# Nanobody mutations against replication factor A protein 3

The target is replication factor A protein 3 from Sistotremastrum.

Target sequence: MAQIEDVRINGKMMGEYVGKIARMVGKVNRVVDRSAVFTTSDGMTISVTLLPDAKITDTIVEFVGQVVNDTTLKMLAVYNMGDDEDLLSVVDQTVELIHKPQFSNMFY

Starting nanobody, numbered sequentially along the chain: EVQLQASGGGFVQPGGSLRLSCAASGASGRILAMGWFRQAPGKEREFVSAILPVLGPDHYYADSVKGRFTISRDNSKNTVYLQMNSLRAEDTATYYCAWTFAVSSYDREVYWGQGTQVTVSS

In silico complex, binder last:
Amino acid sequence: MAQIEDVRINGKMMGEYVGKIARMVGKVNRVVDRSAVFTTSDGMTISVTLLPDAKITDTIVEFVGQVVNDTTLKMLAVYNMGDDEDLLSVVDQTVELIHKPQFSNMFY
Amino acid sequence: EVQLQASGGGFVQPGGSLRLSCAASGASGRILAMGWFRQAPGKEREFVSAILPVLGPDHYYADSVKGRFTISRDNSKNTVYLQMNSLRAEDTATYYCAWTFAVSSYDREVYWGQGTQVTVSS
Repeated sequence: MAQIEDVRINGKMMGEYVGKIARMVGKVNRVVDRSAVFTTSDGMTISVTLLPDAKITDTIVEFVGQVVNDTTLKMLAVYNMGDDEDLLSVVDQTVELIHKPQFSNMFY
Repeated sequence: EVQLQASGGGFVQPGGSLRLSCAASGASGRILAMGWFRQAPGKEREFVSAILPVLGPDHYYADSVKGRFTISRDNSKNTVYLQMNSLRAEDTATYYCAWTFAVSSYDREVYWGQGTQVTVSS
């Protein structure tokens, strides 16, 4: 039985995940129509296609979405994470740890 | 300076349980990961379990311990725990805790405890 697994990625990883569902934490810079201009945890600017009733109340959010290409994410869900922009660098380091080839390298 | 104190090891019969603790002192900065490793005599140190707390608690387990071990954290005490159930002889090892801290946007520091002995014998 196949199960959808939502992996956390940053901007530079998006190309490897085209067509897949991923979780991305970042900063919402502005919303125009049904798109958000979004700075990823590693500092890349991407576009997030929003659902019509997306509820974005915080500067820092996590989007769950389908990776359309290396600069575009199609939203499935959003979770508000507060307004502390200093969180992004800590998040990015966590994402990088998750993607190390083996968990043993997590503590080198 | 961060120091890690691992405790809770001991002698136990197969099928028994132990709970390990790892307390951090002198810690500052953001915790990226807290984990447990083990090393049996003559073997390489191997990953057991970790918790990555920043993005909601993500819990990771080596395949050999899934379903038997549970990692947890007490946020108020800077302490991580490893509940070890259904212990087997092959779980005999020195168990080491390790914590990783963010020190800048691109740097982290890793600290290791001195270890605590777990012996599972009939």

Every structure and binding effect described here is calculated, and none is measured.

## T100S + D107T + R108F

What do three CDR3 mutations do to the starting design? Predicted affinity stays about level, so the start remains the current lead.

Arg108 sits near the target's like-charged Lys100, whereas Phe108 lies against target Gln93, Glu96, Leu97 and Lys100. Thr107 adds a backbone hydrogen bond to target Gln93. However, the pose shifts, and binder positions 33 and 100 lose target Phe107, so gains and losses may cancel.

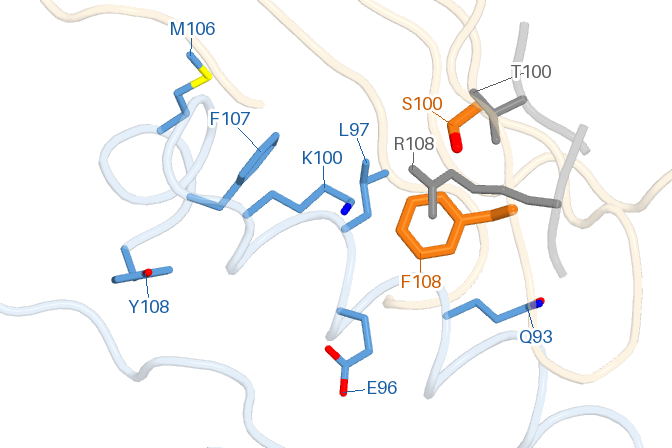
R108F and T100S near target Leu97, Lys100 and Phe107, with old side chains gray, new ones orange and target residues blue. Here and below, any dashes link polar atoms that lie close in one sampled model; only those that persist from model to model count as bonds in the text.

## L52Y + W99L + R108M

How does tyrosine in CDR2 fare alongside two CDR3 mutations? Predicted affinity falls.

The candidate has no reliable placement, so its contacts are unknown. In the current lead, Leu52 rests against target Thr94, Ile98 and Met106, where tyrosine may be too bulky. Trp99 only grazes target Phe107, and methionine removes the charge at binder position 108.

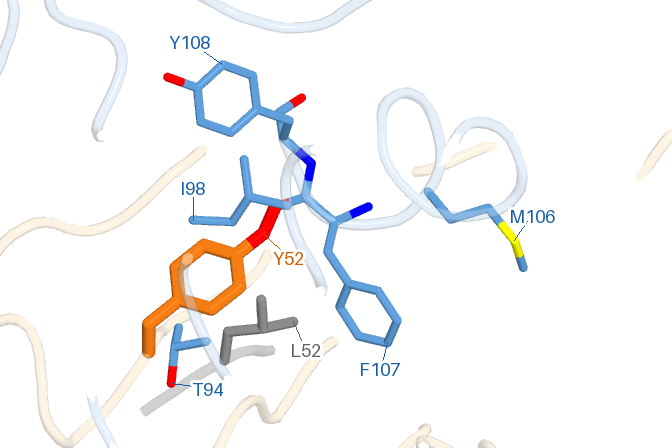
L52Y beside target Thr94, Ile98 and Met106.

## V54A + Y106T

What follows from smaller side chains in CDR2 and CDR3? The result is a fall in predicted affinity.

Val54 touches target Val90 and Val91, while Ala54 touches Val91 and Thr94. Tyr106 has no lasting contact, and its threonine replacement just brushes target Gln93. These small differences do not explain the loss.

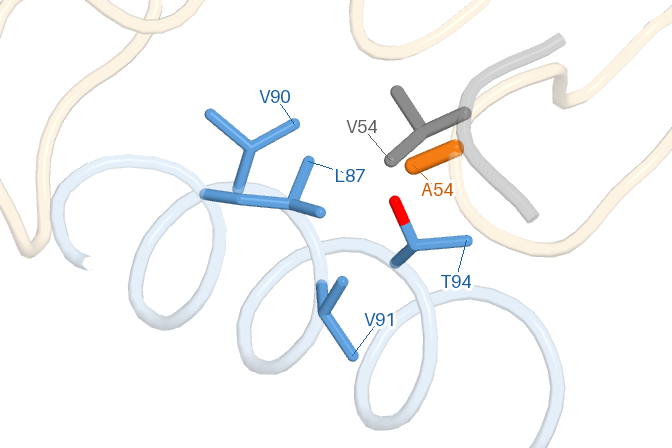
V54A among target Leu87, Val90, Val91 and Thr94.

## T100A + S104R + S105R

How do an alanine and two arginines in CDR3 compare with the current lead? Predicted affinity falls.

Ala100 gives up threonine's contact with target Phe107, and binder Leu32 trades target Leu97 for Val90. Where the serines had no stable partners, Arg104 skims target Gln93 and Arg105 meets target Ser89. Neither forms a salt bridge, so they may offer little in return for the lost packing.

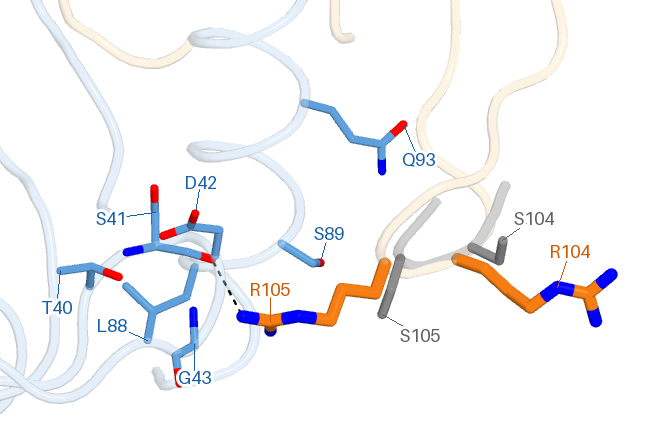
S104R and S105R near target Asp42, Ser89 and Gln93.

## L32Y + L52I + D107M

What happens when leucines in CDR1 and CDR2 change along with a CDR3 aspartate? Predicted affinity falls sharply, and the binding mode is uncertain.

In the current lead, Leu32 covers target Gln93 and Leu97, on the helix that binder Leu52 also touches, while Asp107 has no regular partner. Tyrosine's ring or isoleucine's earlier branch could spoil the fit to that helix.

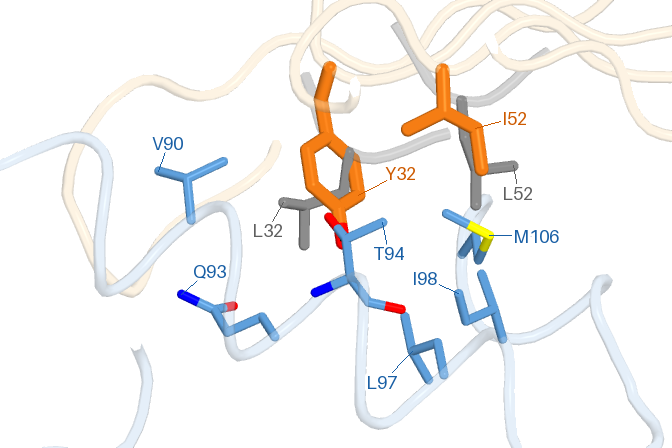
L32Y and L52I by target Gln93, Thr94, Leu97 and Ile98.

## R30E + G35R + L55D

What is the effect of three charge changes in CDR1 and CDR2? A steep fall in predicted affinity follows, with no dependable pose.

Originally, Arg30 touches target Val90, and Leu55 meets target Arg8, Val91 and Thr94. Aspartate could pair with Arg8 but would bring charge against a nonpolar valine. Gly35, which grazes target Phe107, may leave no room for arginine.

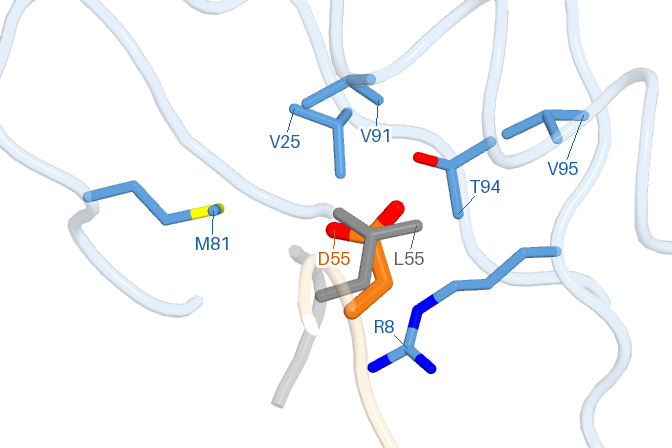
L55D, laid onto the earlier design's pose, near target Arg8, Val91 and Thr94.

## A33M + V54A + R108F

How does one mutation in each CDR work out? Predicted affinity rises, and this candidate becomes the current lead.

In a shifted pose, Met33 keeps alanine's contact with target Phe107 and also reaches Phe103. Phe108 replaces a likely charge repulsion with packing against target Leu97, Lys100 and Phe103. Ala54 retains target Val90 and Val91, and framework Tyr60 gains a hydrogen bond to target Arg8.

Better nonpolar coverage plausibly helps. V54A and R108F each appeared earlier without a gain, however, so the credit belongs to the combination.

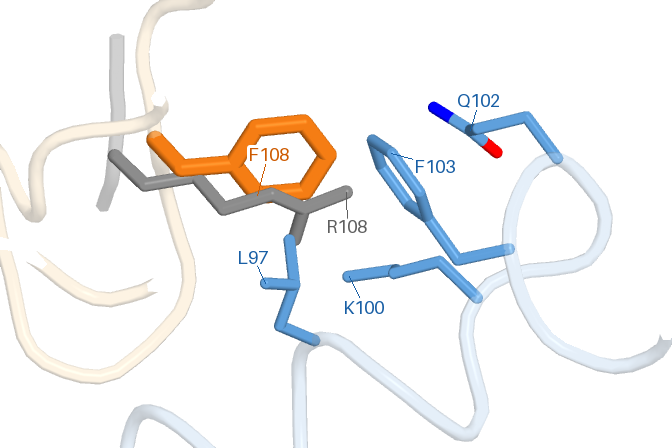
R108F near target Leu97, Lys100, Gln102 and Phe103, with the old binder laid onto the new pose.

## R30L + L32I + S104T

What comes of two aliphatic swaps in CDR1 and a threonine in CDR3? Predicted affinity falls.

Leu30 keeps arginine's contact with target Val90, and Ile32 touches more of the helix than leucine does. But Thr104 loses serine's backbone hydrogen bond to target Gln93, which binder Val103 takes up, and binder Asp58 loses its salt bridge to target Arg8. The mixed changes reveal no single cause.

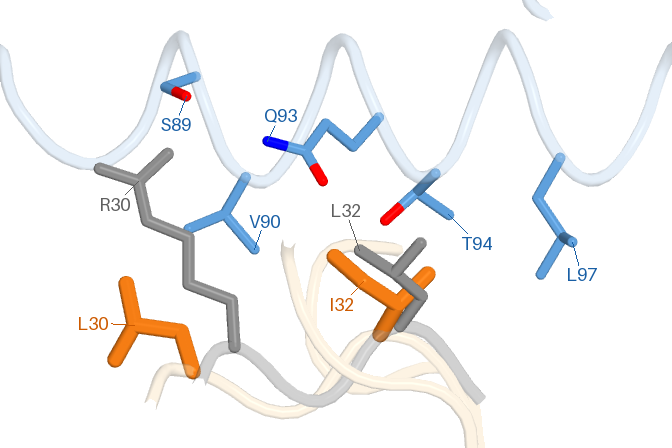
L32I and R30L against target Val90, Gln93, Thr94 and Leu97.

## L32S + L52K + A102F

How do polar residues in CDR1 and CDR2 combine with a CDR3 phenylalanine? Predicted affinity falls a long way, and the placement is unresolved.

Ser32 offers less surface to target Leu97, and Lys52 would put charge where leucine meets target Ile98 and Phe107. Phenylalanine might also crowd target Gln93, which binder Ala102 touches.

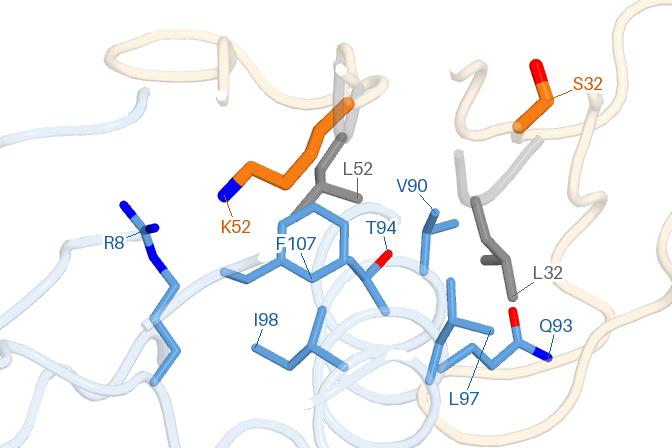
L52K and L32S, laid onto the earlier design's pose, near target Leu97, Ile98 and Phe107.

## L52I + Y106R + F108W

What does isoleucine in CDR2 do with arginine and tryptophan in CDR3? The fall in predicted affinity is large, and no trustworthy pose emerges.

Tyr106 now lies against target Glu96, which arginine might complement, though target Lys100 is nearby. Tryptophan may be oversized for binder Phe108's site, and isoleucine again alters the shape facing target Ile98.

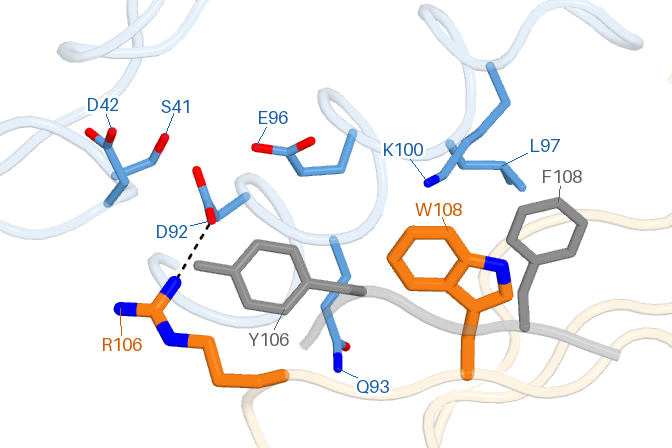
F108W and Y106R near target Glu96, Leu97 and Lys100.

## R30H + L32S + Y106D

How do histidine and serine in CDR1 fare with aspartate in CDR3? Predicted affinity falls heavily.

His30 still touches target Val90, but Ser32 abandons target Gln93 and Leu97 and only brushes Thr94. Asp106 gives up tyrosine's contact with target Glu96 and hardly reaches Lys100. Thinner coverage of the helix is a likely cost.

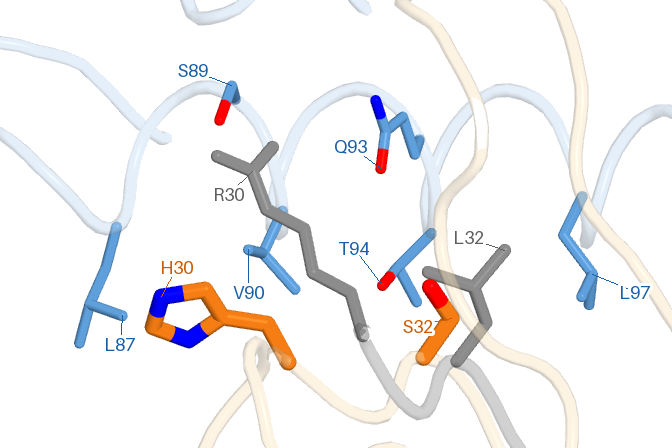
R30H and L32S beside target Val90, Gln93, Thr94 and Leu97.

## G56E + D58G + Y106T

What results from moving an acidic residue within CDR2 and shortening a CDR3 side chain? Predicted affinity rises sharply, making this the current lead.

Gly58 forfeits aspartate's salt bridge to target Arg8, but binder Glu56, previously an unengaged glycine, and Pro57 both gain backbone hydrogen bonds to that arginine. Moving the glycine may let the loop settle around it. Thr106 leaves target Glu96 and grazes Lys100. Y106T was part of an earlier loss, which points tentatively to the CDR2 pair.

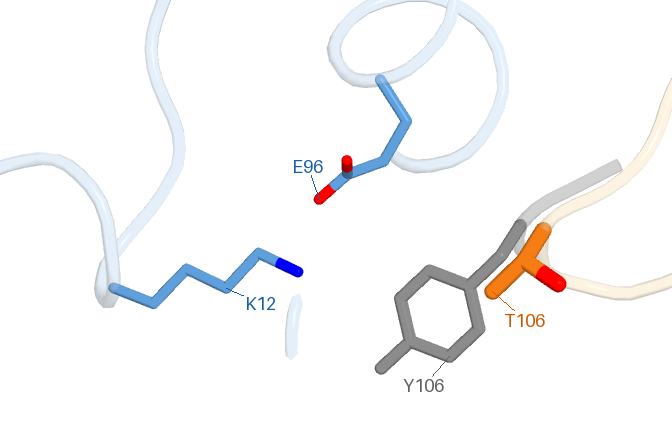
Y106T with target Lys12 and Glu96.

## R30V + L32H + L52F

What do valine and histidine in CDR1 and phenylalanine in CDR2 bring? Predicted affinity falls steeply.

Val30 cannot make the hydrogen bonds that Arg30 now forms with target Ser89 and Gln93. His32 adds hydrogen bonds to target Thr94, but the pose shifts. Phe52 trades target Phe107 for Leu97, and binder Met33 loses target Phe103. The rings may displace the nanobody from these aromatic partners.

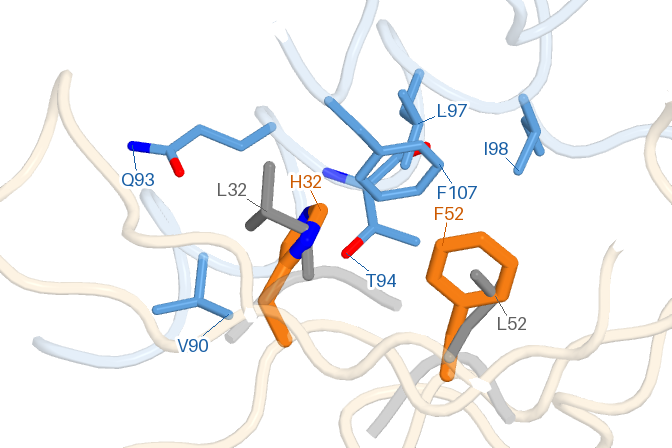
L32H and L52F among target Gln93, Thr94, Leu97, Ile98 and Phe107.

## A54V + E56L + F108Y

What if CDR2 becomes more hydrophobic and CDR3 gains a hydroxyl? There is a large fall in predicted affinity.

Val54 adds target Leu87 and Thr94 to alanine's contacts, Leu56 keeps the backbone bond to target Arg8, and Tyr108 hydrogen-bonds to target Gln102. Binder Arg30, though, loses its bonds to target Ser89 and Gln93. That, or removing a negative charge near Arg8, may outweigh the additions.

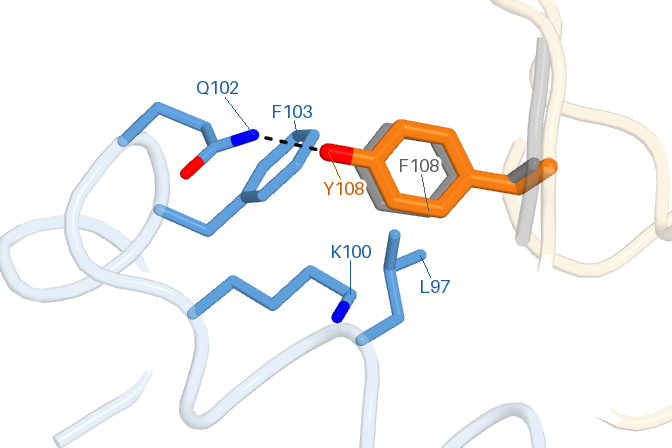
F108Y beside target Leu97, Lys100, Gln102 and Phe103.

## L32V + L52M

Can other hydrophobic residues stand in for the CDR1 and CDR2 leucines? Predicted affinity falls markedly.

Val32 keeps target Gln93 and Leu97 and adds Thr94. As the pose shifts, binder positions 50 and 52 lose target Phe107, and binder Phe108 loses target Phe103. Side-chain shape seems to matter here as well as hydrophobicity.

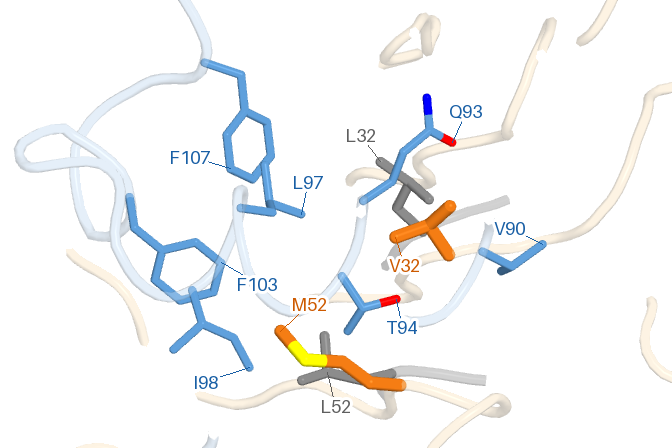
L52M and L32V near target Thr94, Leu97, Ile98 and Phe107.

## L52A + A54G + T100I

How does trimming CDR2 while enlarging a CDR3 residue turn out? Predicted affinity falls far below the current lead's.

Ala52 loses target Ile98 and Phe107, and Gly54 loses Val90 and only skims Val91. Ile100 adds target Phe107 to threonine's contact with Leu97, but the pose moves. The trimmed loop probably leaves the helix poorly covered.

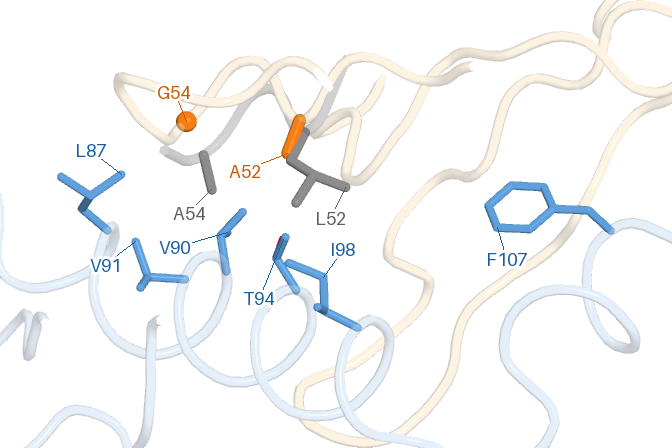
A54G and L52A facing target Val90, Val91, Thr94 and Ile98.

## M33F + E56L + F108D

What do phenylalanine in CDR1, leucine in CDR2 and aspartate in CDR3 do together? Once combined, they bring a sharp fall in predicted affinity.

Asp108 sheds the ring's broad packing and only grazes target Lys100, a probable cost despite their opposite charges. Phe33 swaps target Phe107 for Leu97, while Leu56 exchanges its backbone bond to target Arg8 for packing against Arg8, Val91 and Thr94. Binder Arg30's hydrogen bonds also disappear.

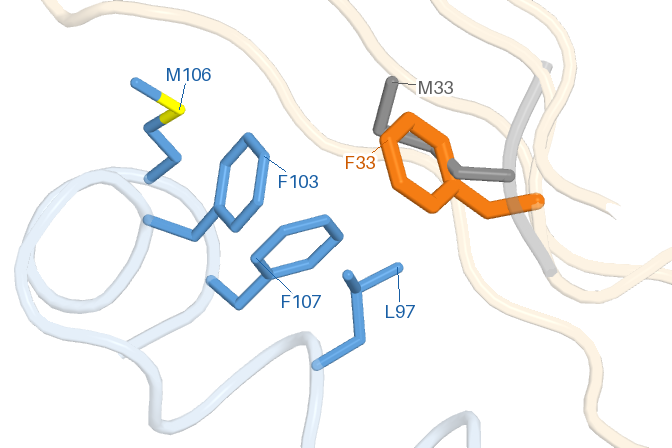
M33F among target Leu97, Phe103, Met106 and Phe107.

## L32Y + A50P

What happens with tyrosine in CDR1 and proline in CDR2? Predicted affinity falls greatly, and the complex cannot be placed with certainty.

Tyrosine may crowd target Gln93 and Leu97, where leucine fits. Ala50 touches target Phe107, and proline could distort the binder's backbone there.

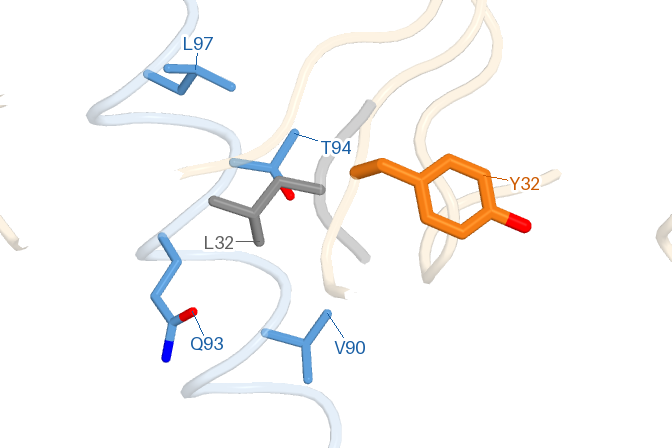
L32Y near target Val90, Gln93, Thr94 and Leu97.

## T100S + V110T

How do two modest polar swaps in CDR3 fare? Predicted affinity rises, and the candidate becomes the current lead.

Ser100 touches target Leu97 more lightly than threonine does, and Thr110, like valine, only brushes target Phe103. Binder Asp107 gains a salt bridge to target Lys100. The pair may let the loop adjust to form it, although neither mutation is isolated.

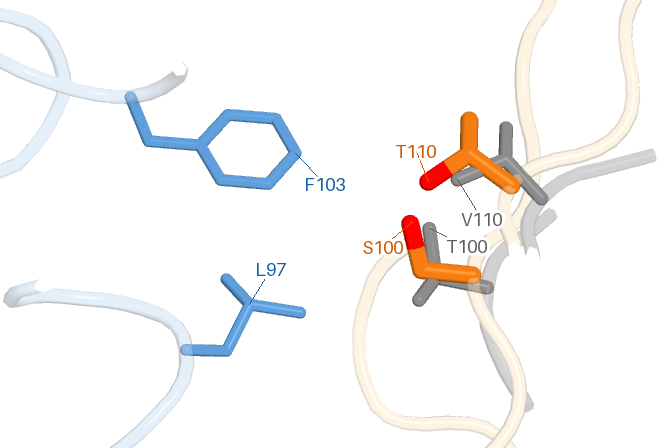
T100S and V110T near target Leu97 and Phe103.

## The resulting design

This last candidate is the best overall, with a confidently modelled interface and predicted affinity far above the start's. It carries A33M + V54A + G56E + D58G + T100S + Y106T + R108F + V110T.

Final sequence: EVQLQASGGGFVQPGGSLRLSCAASGASGRILMMGWFRQAPGKEREFVSAILPALEPGHYYADSVKGRFTISRDNSKNTVYLQMNSLRAEDTATYYCAWSFAVSSTDFETYWGQGTQVTVSS

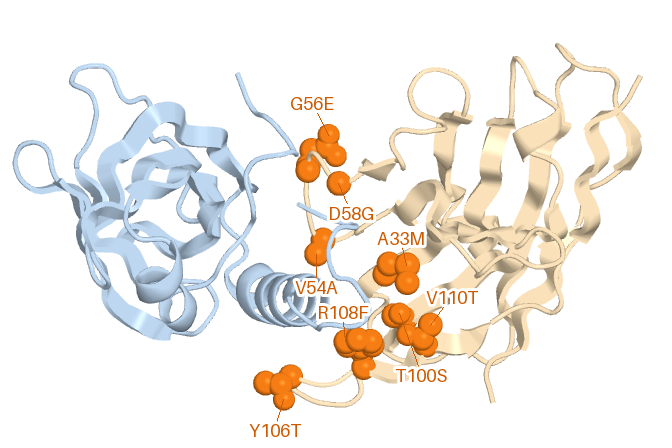
The whole final complex, with the target pale blue, the binder pale orange and side chains that differ from the start as orange spheres.

## What this target wants from a binder

The predictions favor closely fitted nonpolar side chains along the target helix from Val90 to Ile98, supplied by binder Leu32, Leu52, Ala54 and Leu55. Every candidate replacing Leu32 or Leu52 loses predicted affinity, although each carries other mutations too. Binder Met33 and an aromatic Phe108 cover target Leu97 and Phe103, while binder Ala50, Leu52 and Tyr60 meet target Phe107.

Polar contacts surround this core. Binder Arg30 hydrogen-bonds to target Ser89 and Gln93, binder Glu56, Pro57 and Tyr60 engage target Arg8, and binder Asp107 pairs with target Lys100.

The predictions argue against rings or small side chains at binder positions 32 and 52, charge at 52, 55 or 108, and added contacts that come at the expense of Arg30's hydrogen bonds or the packing against the target's phenylalanines.